The target was an ssDNA binding protein from unclassified Caudoviricetes.

Target sequence: MAMPTISGSNATVFGGKDQELKYDVGQYGAYVLFNLGMQKAKKDQYGEWETTAKTTIKAAAYGELAEFIKDNIQHLDKVDFTAEMTGVDLWEGKDGTQANIQVKILTIGAPFRKKEDSGY

Starting nanobody, numbered sequentially along its chain: QVQLVESGGGSVQAGGSLRLSCVASGDISGILIMGWFRQAPGKEREGVAALFPSDGSTYYADSVKGRFTVSLDNAKNTVYLQMNSLKPEDTALYYCAAHKWGSGGPYSLDLEYYWGQGTQVTVSA

Computed backbone of the complex, before any changes:
């Protein structure tokens, strides 16, 4: 039975502390690890963007998909993705209990976005 | 921490069958691969069979394809290795293994192997 599937759009790819995606070749083939950041925002009464929700997902990909990601996707890139949930990690930080969703990537690629007037 | 406990090892004559079990408990979230390794005396530990719990896809070493079957009971967090047509060369200590996300906060990128204590399989000619 497959685990729940999630999808996201316009997520930001983050490497680890060294700002690099982690690639390696293990016993069962290549894999790559990275984070996906997503947020929702709205404009406040002064026209400034204010984040209203934020989440970070830990992602793994395997095999040919891992090779594609290693060669084509970098820290700070924007992506659309689908993934299977593999778990939720709870960890204790300075600000209390934090949770990270953990996923195995099924599909990933650059999003199509219409360029907006305020986009740089 | 995840804990892995194997069972089902033993002695069998060539051509026979055994079924190994591995129960995962504790912090089982973030397991990407569950499977089996083996180590014969004087040899390096080698991967035997594994599966991805998320979609059930599997991997087998060439030396065991067609003879061994890995499967998962998600409700019991138990992975099995059905070993058929056993040969003396399959004699080894068989380890359950999980490849799992480590802990370290939102930007830490670590996968680690977790190992059971092993269960002995001995195949006599």
């Amino acid at each position: 039975m497959a685990m729940p599937t999630i999808s996201g759009s316009n997520a930001t790819v983050f490497g680890g502390k060294d700002q690099e995606l982690k690639y390696d070749v293990g016993q069962y083939g290549a894999y790559v690890l990275f984070n996906l950041g997503m947020q929702k925002a709205k404009k406040d009464q002064y026209g400034e963007w204010e984040t209203t929700a934020k989440t970070t997902i830990k992602a793994a990909a395997y095999g040919e998909l891992a090779e594609f990601i290693k060669d084509n996707i970098q820290h700070l890139d924007k992506v659309d993705f689908t993934a299977e949930m593999t778990g939720v990690d709870l960890w204790e930080g300075k600000d209390g209990t934090q949770a990270n969703i953990q996923v195995k990537i099924l599909t990933i690629g650059a999003p199509f976005r219409k360029k907006e007037d305020s986009g740089y | 921490q995840v804990q892995l406990v194997e069972s089902g090892g033993g002695s069998v004559q060539a051509g026979g069958s055994l079924r190994l079990s591995c129960v995962a408990s504790g912090d089982i979230s973030g397991i990407l691969i569950m499977g089996w390794f083996r180590q014969a005396p004087g040899k390096e530990r080698e991967g035997v069979a594994a599966l991805f719990p998320s979609d059930g896809s599997t991997y087998y070493a060439d030396s065991v394809k067609g003879r061994f079957t890995v499967s998962l009971d998600n409700a019991k967090n138990t992975v099995y290795l059905q070993m058929n047509s056993l040969k003396p060369e399959d004699t080894a200590l068989y380890y359950c293994a999980a490849h799992k996300w480590g802990s370290g906060g939102p930007y830490s990128l670590d996968l680690e192997y977790y190992w059971g204590q092993g269960t002995q399989v001995t195949v006599s000619a």

Every structure and binding outcome described here was predicted by computation, and none was measured.

The first design, Leu109Asn, was predicted to weaken binding greatly. In the starting binder, this CDR3 leucine lay against target Gly15, Gly16, Leu33 and Phe34. With asparagine, no reliable binding arrangement emerged. A short, polar amide was probably a poor replacement for a hydrocarbon side chain on this largely nonpolar patch, and the starting sequence remained the running best.

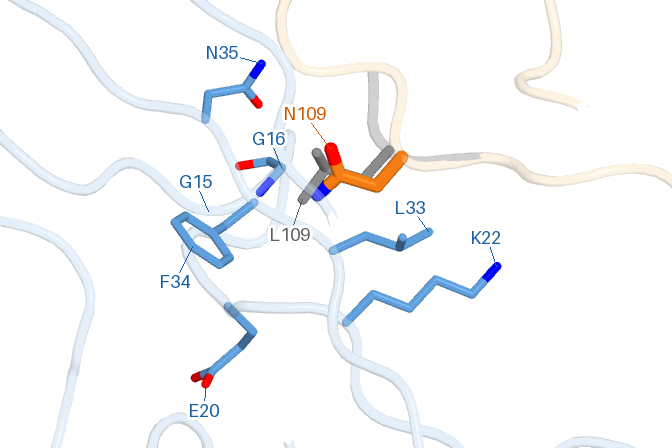
Leu109Asn, with the old side chain in gray, the new one in orange, and target residues including Gly15, Gly16, Leu33 and Phe34 in blue. Each close-up shows one of several predicted models, with close polar atoms joined by dashes; the text counts only contacts that most of the models share.

Ser29Asn, in CDR1, was computed to be roughly neutral. Serine and asparagine both formed a hydrogen bond to the backbone of target Val88, and asparagine also rested against target Gly87. One small polar residue apparently did the work of the other, and serine was retained.

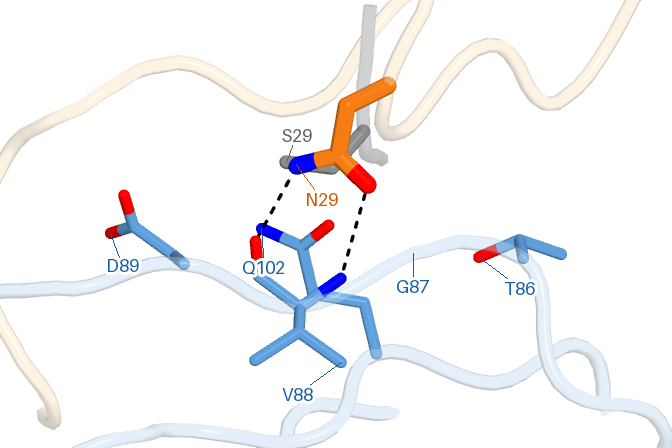
Ser29Asn beside target Thr86, Gly87, Val88 and Asp89.

The CDR3 substitution Trp101Phe was predicted to strengthen binding. Phenylalanine gave up tryptophan's contact with target Leu33 but still covered Lys58, Ala59, Ala60 and Gln102. Elsewhere, binder His99 moved from target Tyr31 to Tyr28, the backbone of binder Pro106 gained a hydrogen bond to target Asn35, and binder Asp55 settled against target Glu84. The smaller ring may have let the loop seat more comfortably. This design became the running best.

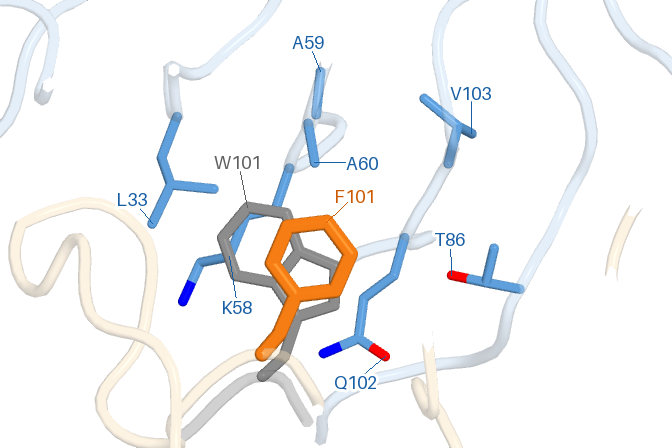
Trp101Phe with target Leu33, Lys58, Ala59, Ala60 and Gln102.

Ser57Pro left predicted binding about the same. This CDR2 serine only grazed target Lys104, and proline made no lasting contact. Binder Asp55 lost its salt bridge to that lysine and its packing on target Glu84, but the lysine gained hydrogen bonds from binder Ser54 and the Asp55 backbone. The exchanges may have offset one another, and proline was not kept.

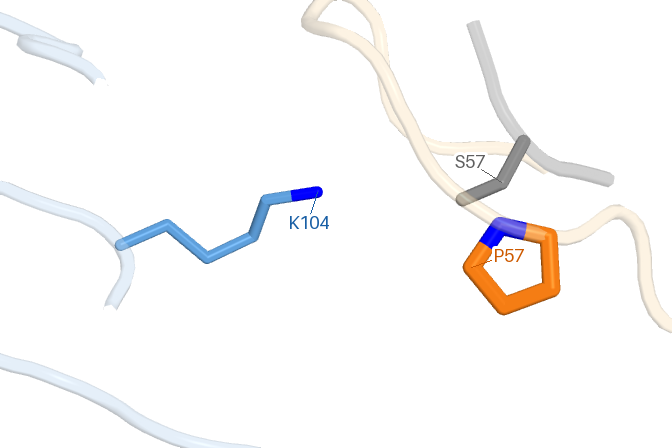
Ser57Pro near target Lys104.

Gly30Lys, in CDR1, was computed to be unfavorable. Glycine had paired its backbone with that of target Thr86. Lysine instead made a hydrogen bond to the backbone of target Val88 and a salt bridge to target Asp89. Meanwhile, binder Leu32 left target Ala60, and binder Asp110 lost its salt bridge to target Lys22. The new polar contacts apparently did not repay the loss of the close approach that glycine allowed.

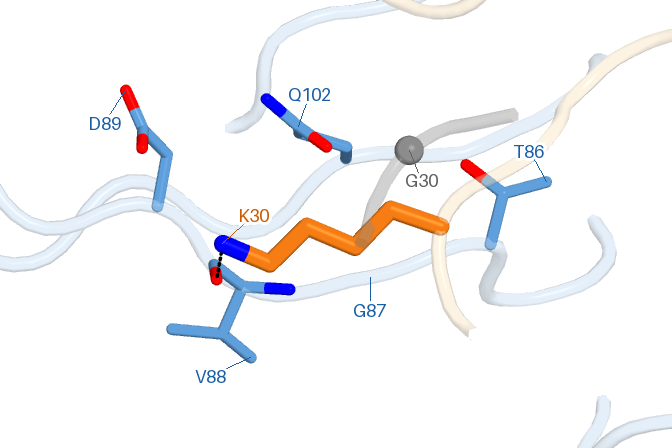
Gly30Lys alongside target Thr86, Val88 and Asp89.

For Ser54Leu/Leu111Glu, the prediction was much weaker binding. In the running best, CDR2 Ser54 had hydrogen-bonded to target Glu84 and, through its backbone, to target Met3, while CDR3 Leu111 lay on target Tyr31 and Leu33. The new design could not be placed reliably. Removing a hydroxyl beside a carboxylate or putting a charge on a hydrophobic surface could each have been responsible.

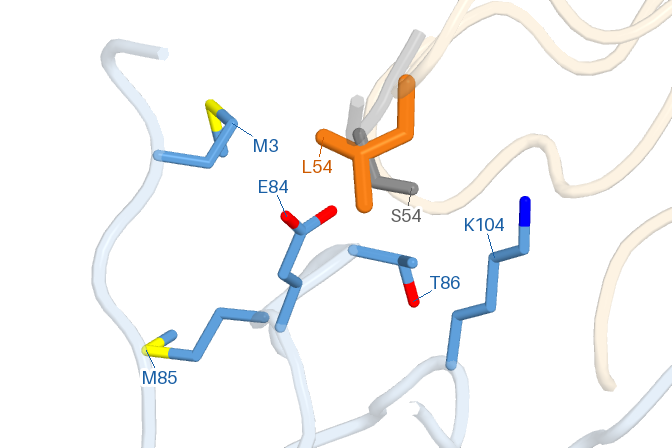
Ser54Leu with target Met3, Glu84 and Lys104.

Gly30Leu/Ile33Tyr was computed to be strongly unfavorable. Binder Leu30 touched target Gly87 but lacked the backbone bond to Thr86, and the same binder Leu32 and Asp110 contacts disappeared as with Gly30Lys. Further along CDR1, isoleucine had spanned target Tyr28 and Tyr62, whereas tyrosine reached only Tyr28. Binder His99 gained a hydrogen bond to target Tyr62, yet added bulk at either substituted position probably disturbed the loop's fit.

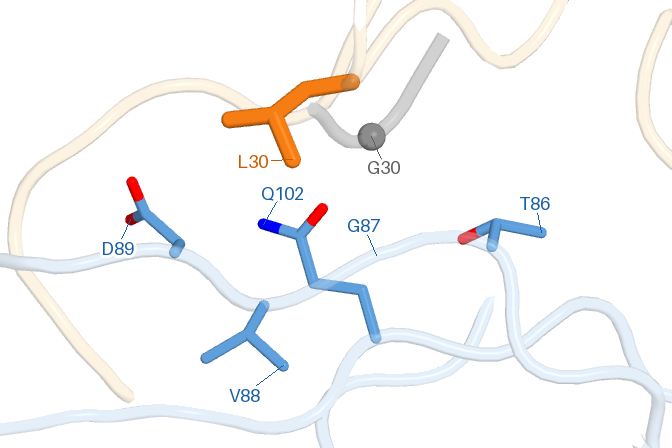
Gly30Leu beside target Thr86, Gly87 and Val88.

Gly30Thr/Leu109Gln was predicted to weaken binding sharply. No dependable pose was found, so the new contacts could not be read. The design removed both the glycine that approached target Thr86 and the leucine that covered target Leu33 and Phe34. Each position had already proved sensitive alone, and both may have contributed.

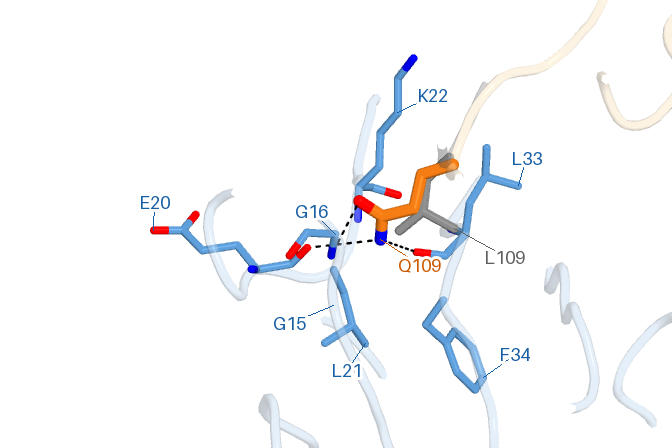
Leu109Gln among target Gly15, Gly16, Lys22, Leu33 and Phe34.

The CDR3 pair Gly105Asp/Tyr107Asp made little computed difference. Binder Asp105 lay against target Trp91 in place of glycine's backbone bond to target Lys58. Binder Asp107 preserved both tyrosine's packing on target Lys17 and its backbone hydrogen bond to that residue, suggesting that the aromatic ring was dispensable. Other polar contacts were gained and lost, and the Trp101Phe design remained the running best.

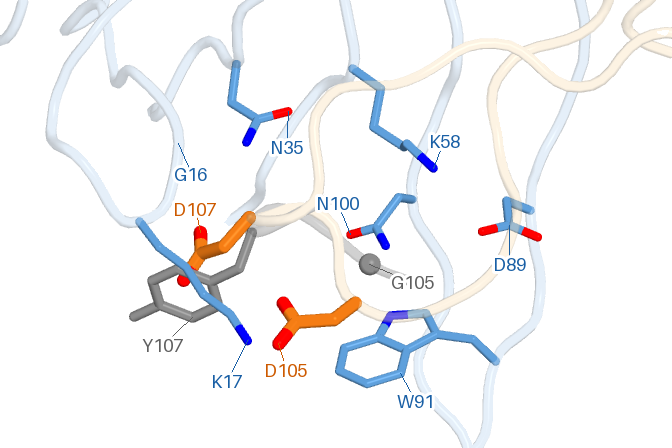
Gly105Asp/Tyr107Asp with target Lys17, Lys58 and Trp91.

Ala97Phe/Leu109Asn was computed to be highly unfavorable. Binder Ala97, at the base of CDR3, had only brushed target Tyr28, and the altered nanobody yielded no trustworthy complex. Because Leu109Asn alone had behaved this way, loss of the leucine's packing seemed explanation enough, and little could be learned about phenylalanine at position 97.

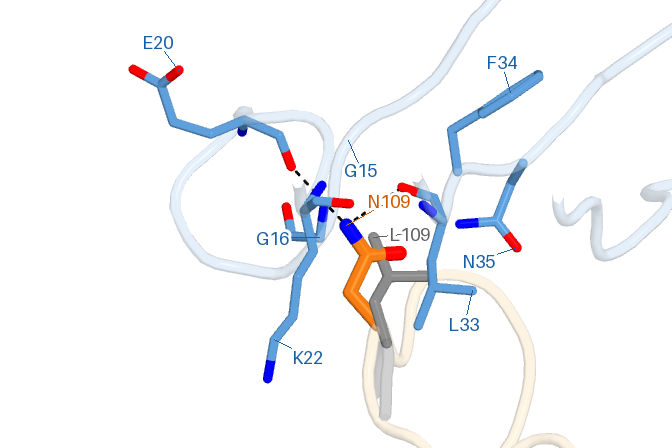
Leu109Asn near target Gly15, Gly16, Lys22, Leu33 and Phe34.

With Leu32Arg/Phe101Leu, predicted binding weakened markedly. Binder Leu32 had rested on target Ala60 and Thr86, and binder Phe101 on an overlapping surface that also included Ala60. The replacements gave no reliable pose. A long, charged side chain may have been hard to bury there, or leucine may have filled the ring's space poorly, but the design did not separate these possibilities.

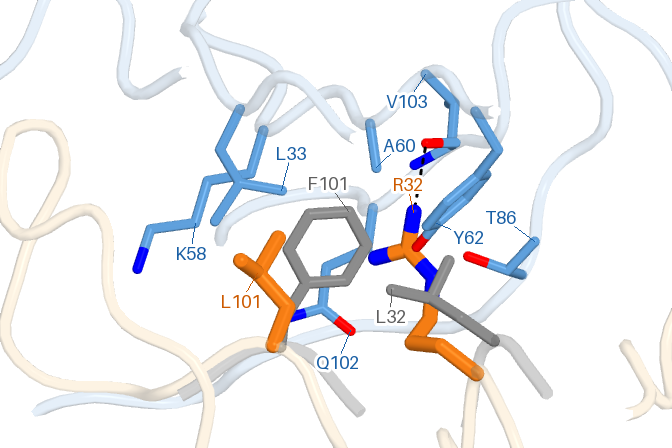
Leu32Arg/Phe101Leu with target Lys58, Ala60, Thr86 and Gln102.

Ile33Val/Tyr107Thr was computed to be favorable and became the running best. Valine still touched target Tyr28 and Tyr62, and threonine kept both the packing and the backbone bond with target Lys17. Binder His99 exchanged its contact with target Tyr28 for a hydrogen bond to Tyr62, and binder Pro106 reached target Thr56. The smaller side chains may have eased these adjustments, though neither could be credited alone. The salt bridge from binder Asp110 to target Lys22 was lost here too, so it appeared inessential.

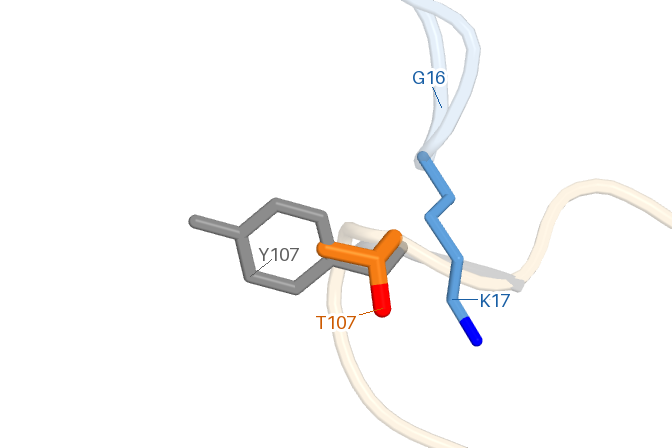
Tyr107Thr beside target Gly16 and Lys17.

Phe52Leu/Leu109Asn was predicted to weaken binding greatly. In CDR2, leucine retained phenylalanine's contacts with target Tyr62 and Lys104. Binder Asn109 hydrogen-bonded to the backbone of target Glu20 and still touched Leu33, but no longer packed against Gly15, Gly16, Lys22 or Phe34. The loop's hydrogen bonds also shifted, with binder Gly105 and Ser108 releasing target Lys58 as binder residues 102 to 104 formed new bonds. Given its earlier effect alone, Leu109Asn was the likelier cause.

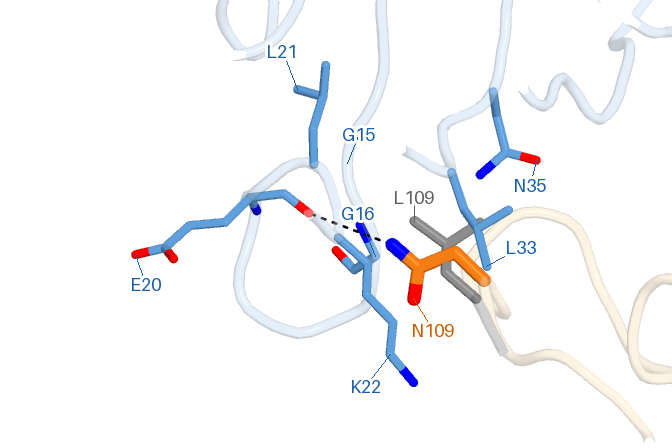
Leu109Asn with target Gly15, Gly16, Glu20, Lys22 and Leu33.

Val33Leu/Ser103Lys strengthened predicted binding and was carried forward as the running best. The binder's new leucine met the same target rings as valine, Tyr28 and Tyr62. In CDR3, lysine made only glancing contact with target Asp89, as serine had. Binder Ser54 gained a backbone bond to target Met3, and binder Leu109 extended its packing to target Lys58. A better aliphatic fit or a loose charge attraction was plausible, but the contacts did not clearly explain the gain.

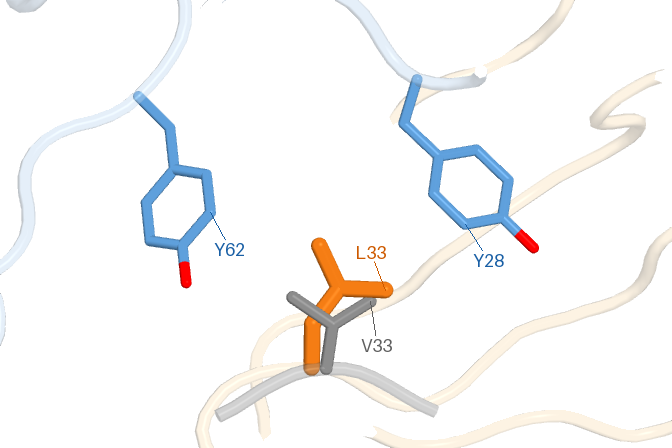
Val33Leu with target Tyr28 and Tyr62.

Gly30Ala/Lys103Tyr was computed to be unfavorable. Tyrosine found packing on target Trp91, but alanine only skimmed target Thr86, Gly87 and Gln102, without glycine's backbone bond. Binder Leu32 again lost target Ala60. The resemblance to Gly30Lys suggested that even a methyl group was too much at position 30, although a cost from tyrosine could not be excluded.

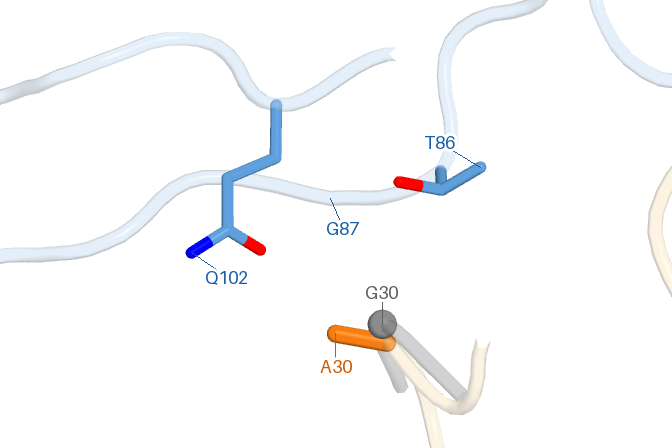
Gly30Ala near target Thr86, Gly87 and Gln102.

Ser29Asp/Ser108Trp was predicted to weaken binding and was not adopted. Binder Ser29 by then made only marginal contact with target Thr86, and aspartate made no persistent contact. In CDR3, tryptophan preserved serine's backbone bond to target Lys58 but added no packing for its bulk. These small differences left the outcome unexplained.

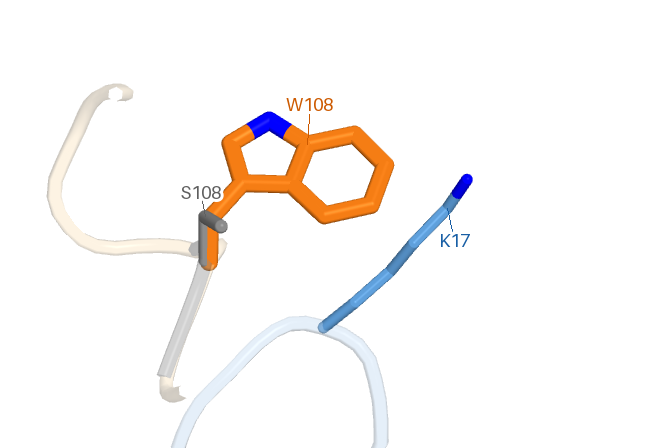
Ser108Trp beside target Lys17.

The best design overall was Ile33Leu/Trp101Phe/Ser103Lys/Tyr107Thr, which was computed to be far more favorable than the starting nanobody.

Its sequence: QVQLVESGGGSVQAGGSLRLSCVASGDISGILLMGWFRQAPGKEREGVAALFPSDGSTYYADSVKGRFTVSLDNAKNTVYLQMNSLKPEDTALYYCAAHKFGKGGPTSLDLEYYWGQGTQVTVSA

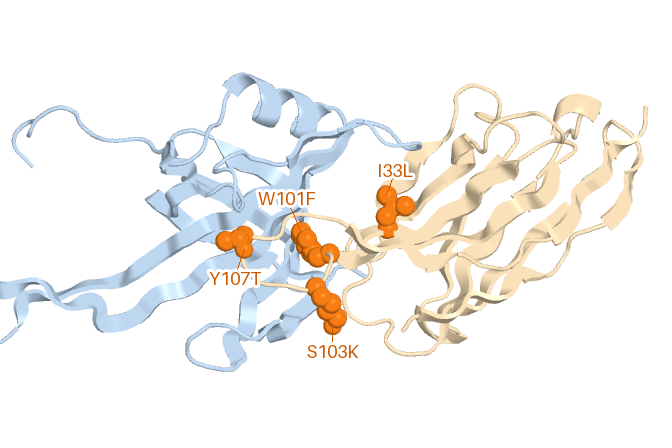
The whole final complex, with the target in pale blue, the binder in pale orange and the side chains of Ile33Leu/Trp101Phe/Ser103Lys/Tyr107Thr as orange spheres.

The predictions favored a binder that laid moderately sized hydrophobic side chains across the target's strands. The clearest preference was for binder Leu109, on the patch around target Gly15, Gly16, Leu33 and Phe34. At binder position 101, over target Lys58 to Ala60, phenylalanine was preferred to tryptophan, the only gain traced to a single substitution. Binder position 33 reached both target Tyr28 and Tyr62 when it was aliphatic, and binder Phe37, Ala50, Phe52 and Tyr59 added packing around those rings. Binder Leu32 and Leu111 supplied further nonpolar contact.

The favored designs also kept backbone hydrogen bonds, from binder Gly30 to target Thr86 and from CDR3 to target Lys17, Asn35 and Lys58. Position 30 appeared to need glycine, whereas position 107 held its bond with tyrosine, aspartate or threonine. The predictions argued most clearly against a polar amide at binder position 109 and against giving position 30 a side chain, even one that formed a salt bridge. On the weaker evidence of paired substitutions, they also discouraged charge at binder positions 32 and 111, tyrosine at 33, and removal of the Ser54 hydroxyl that faced target Glu84.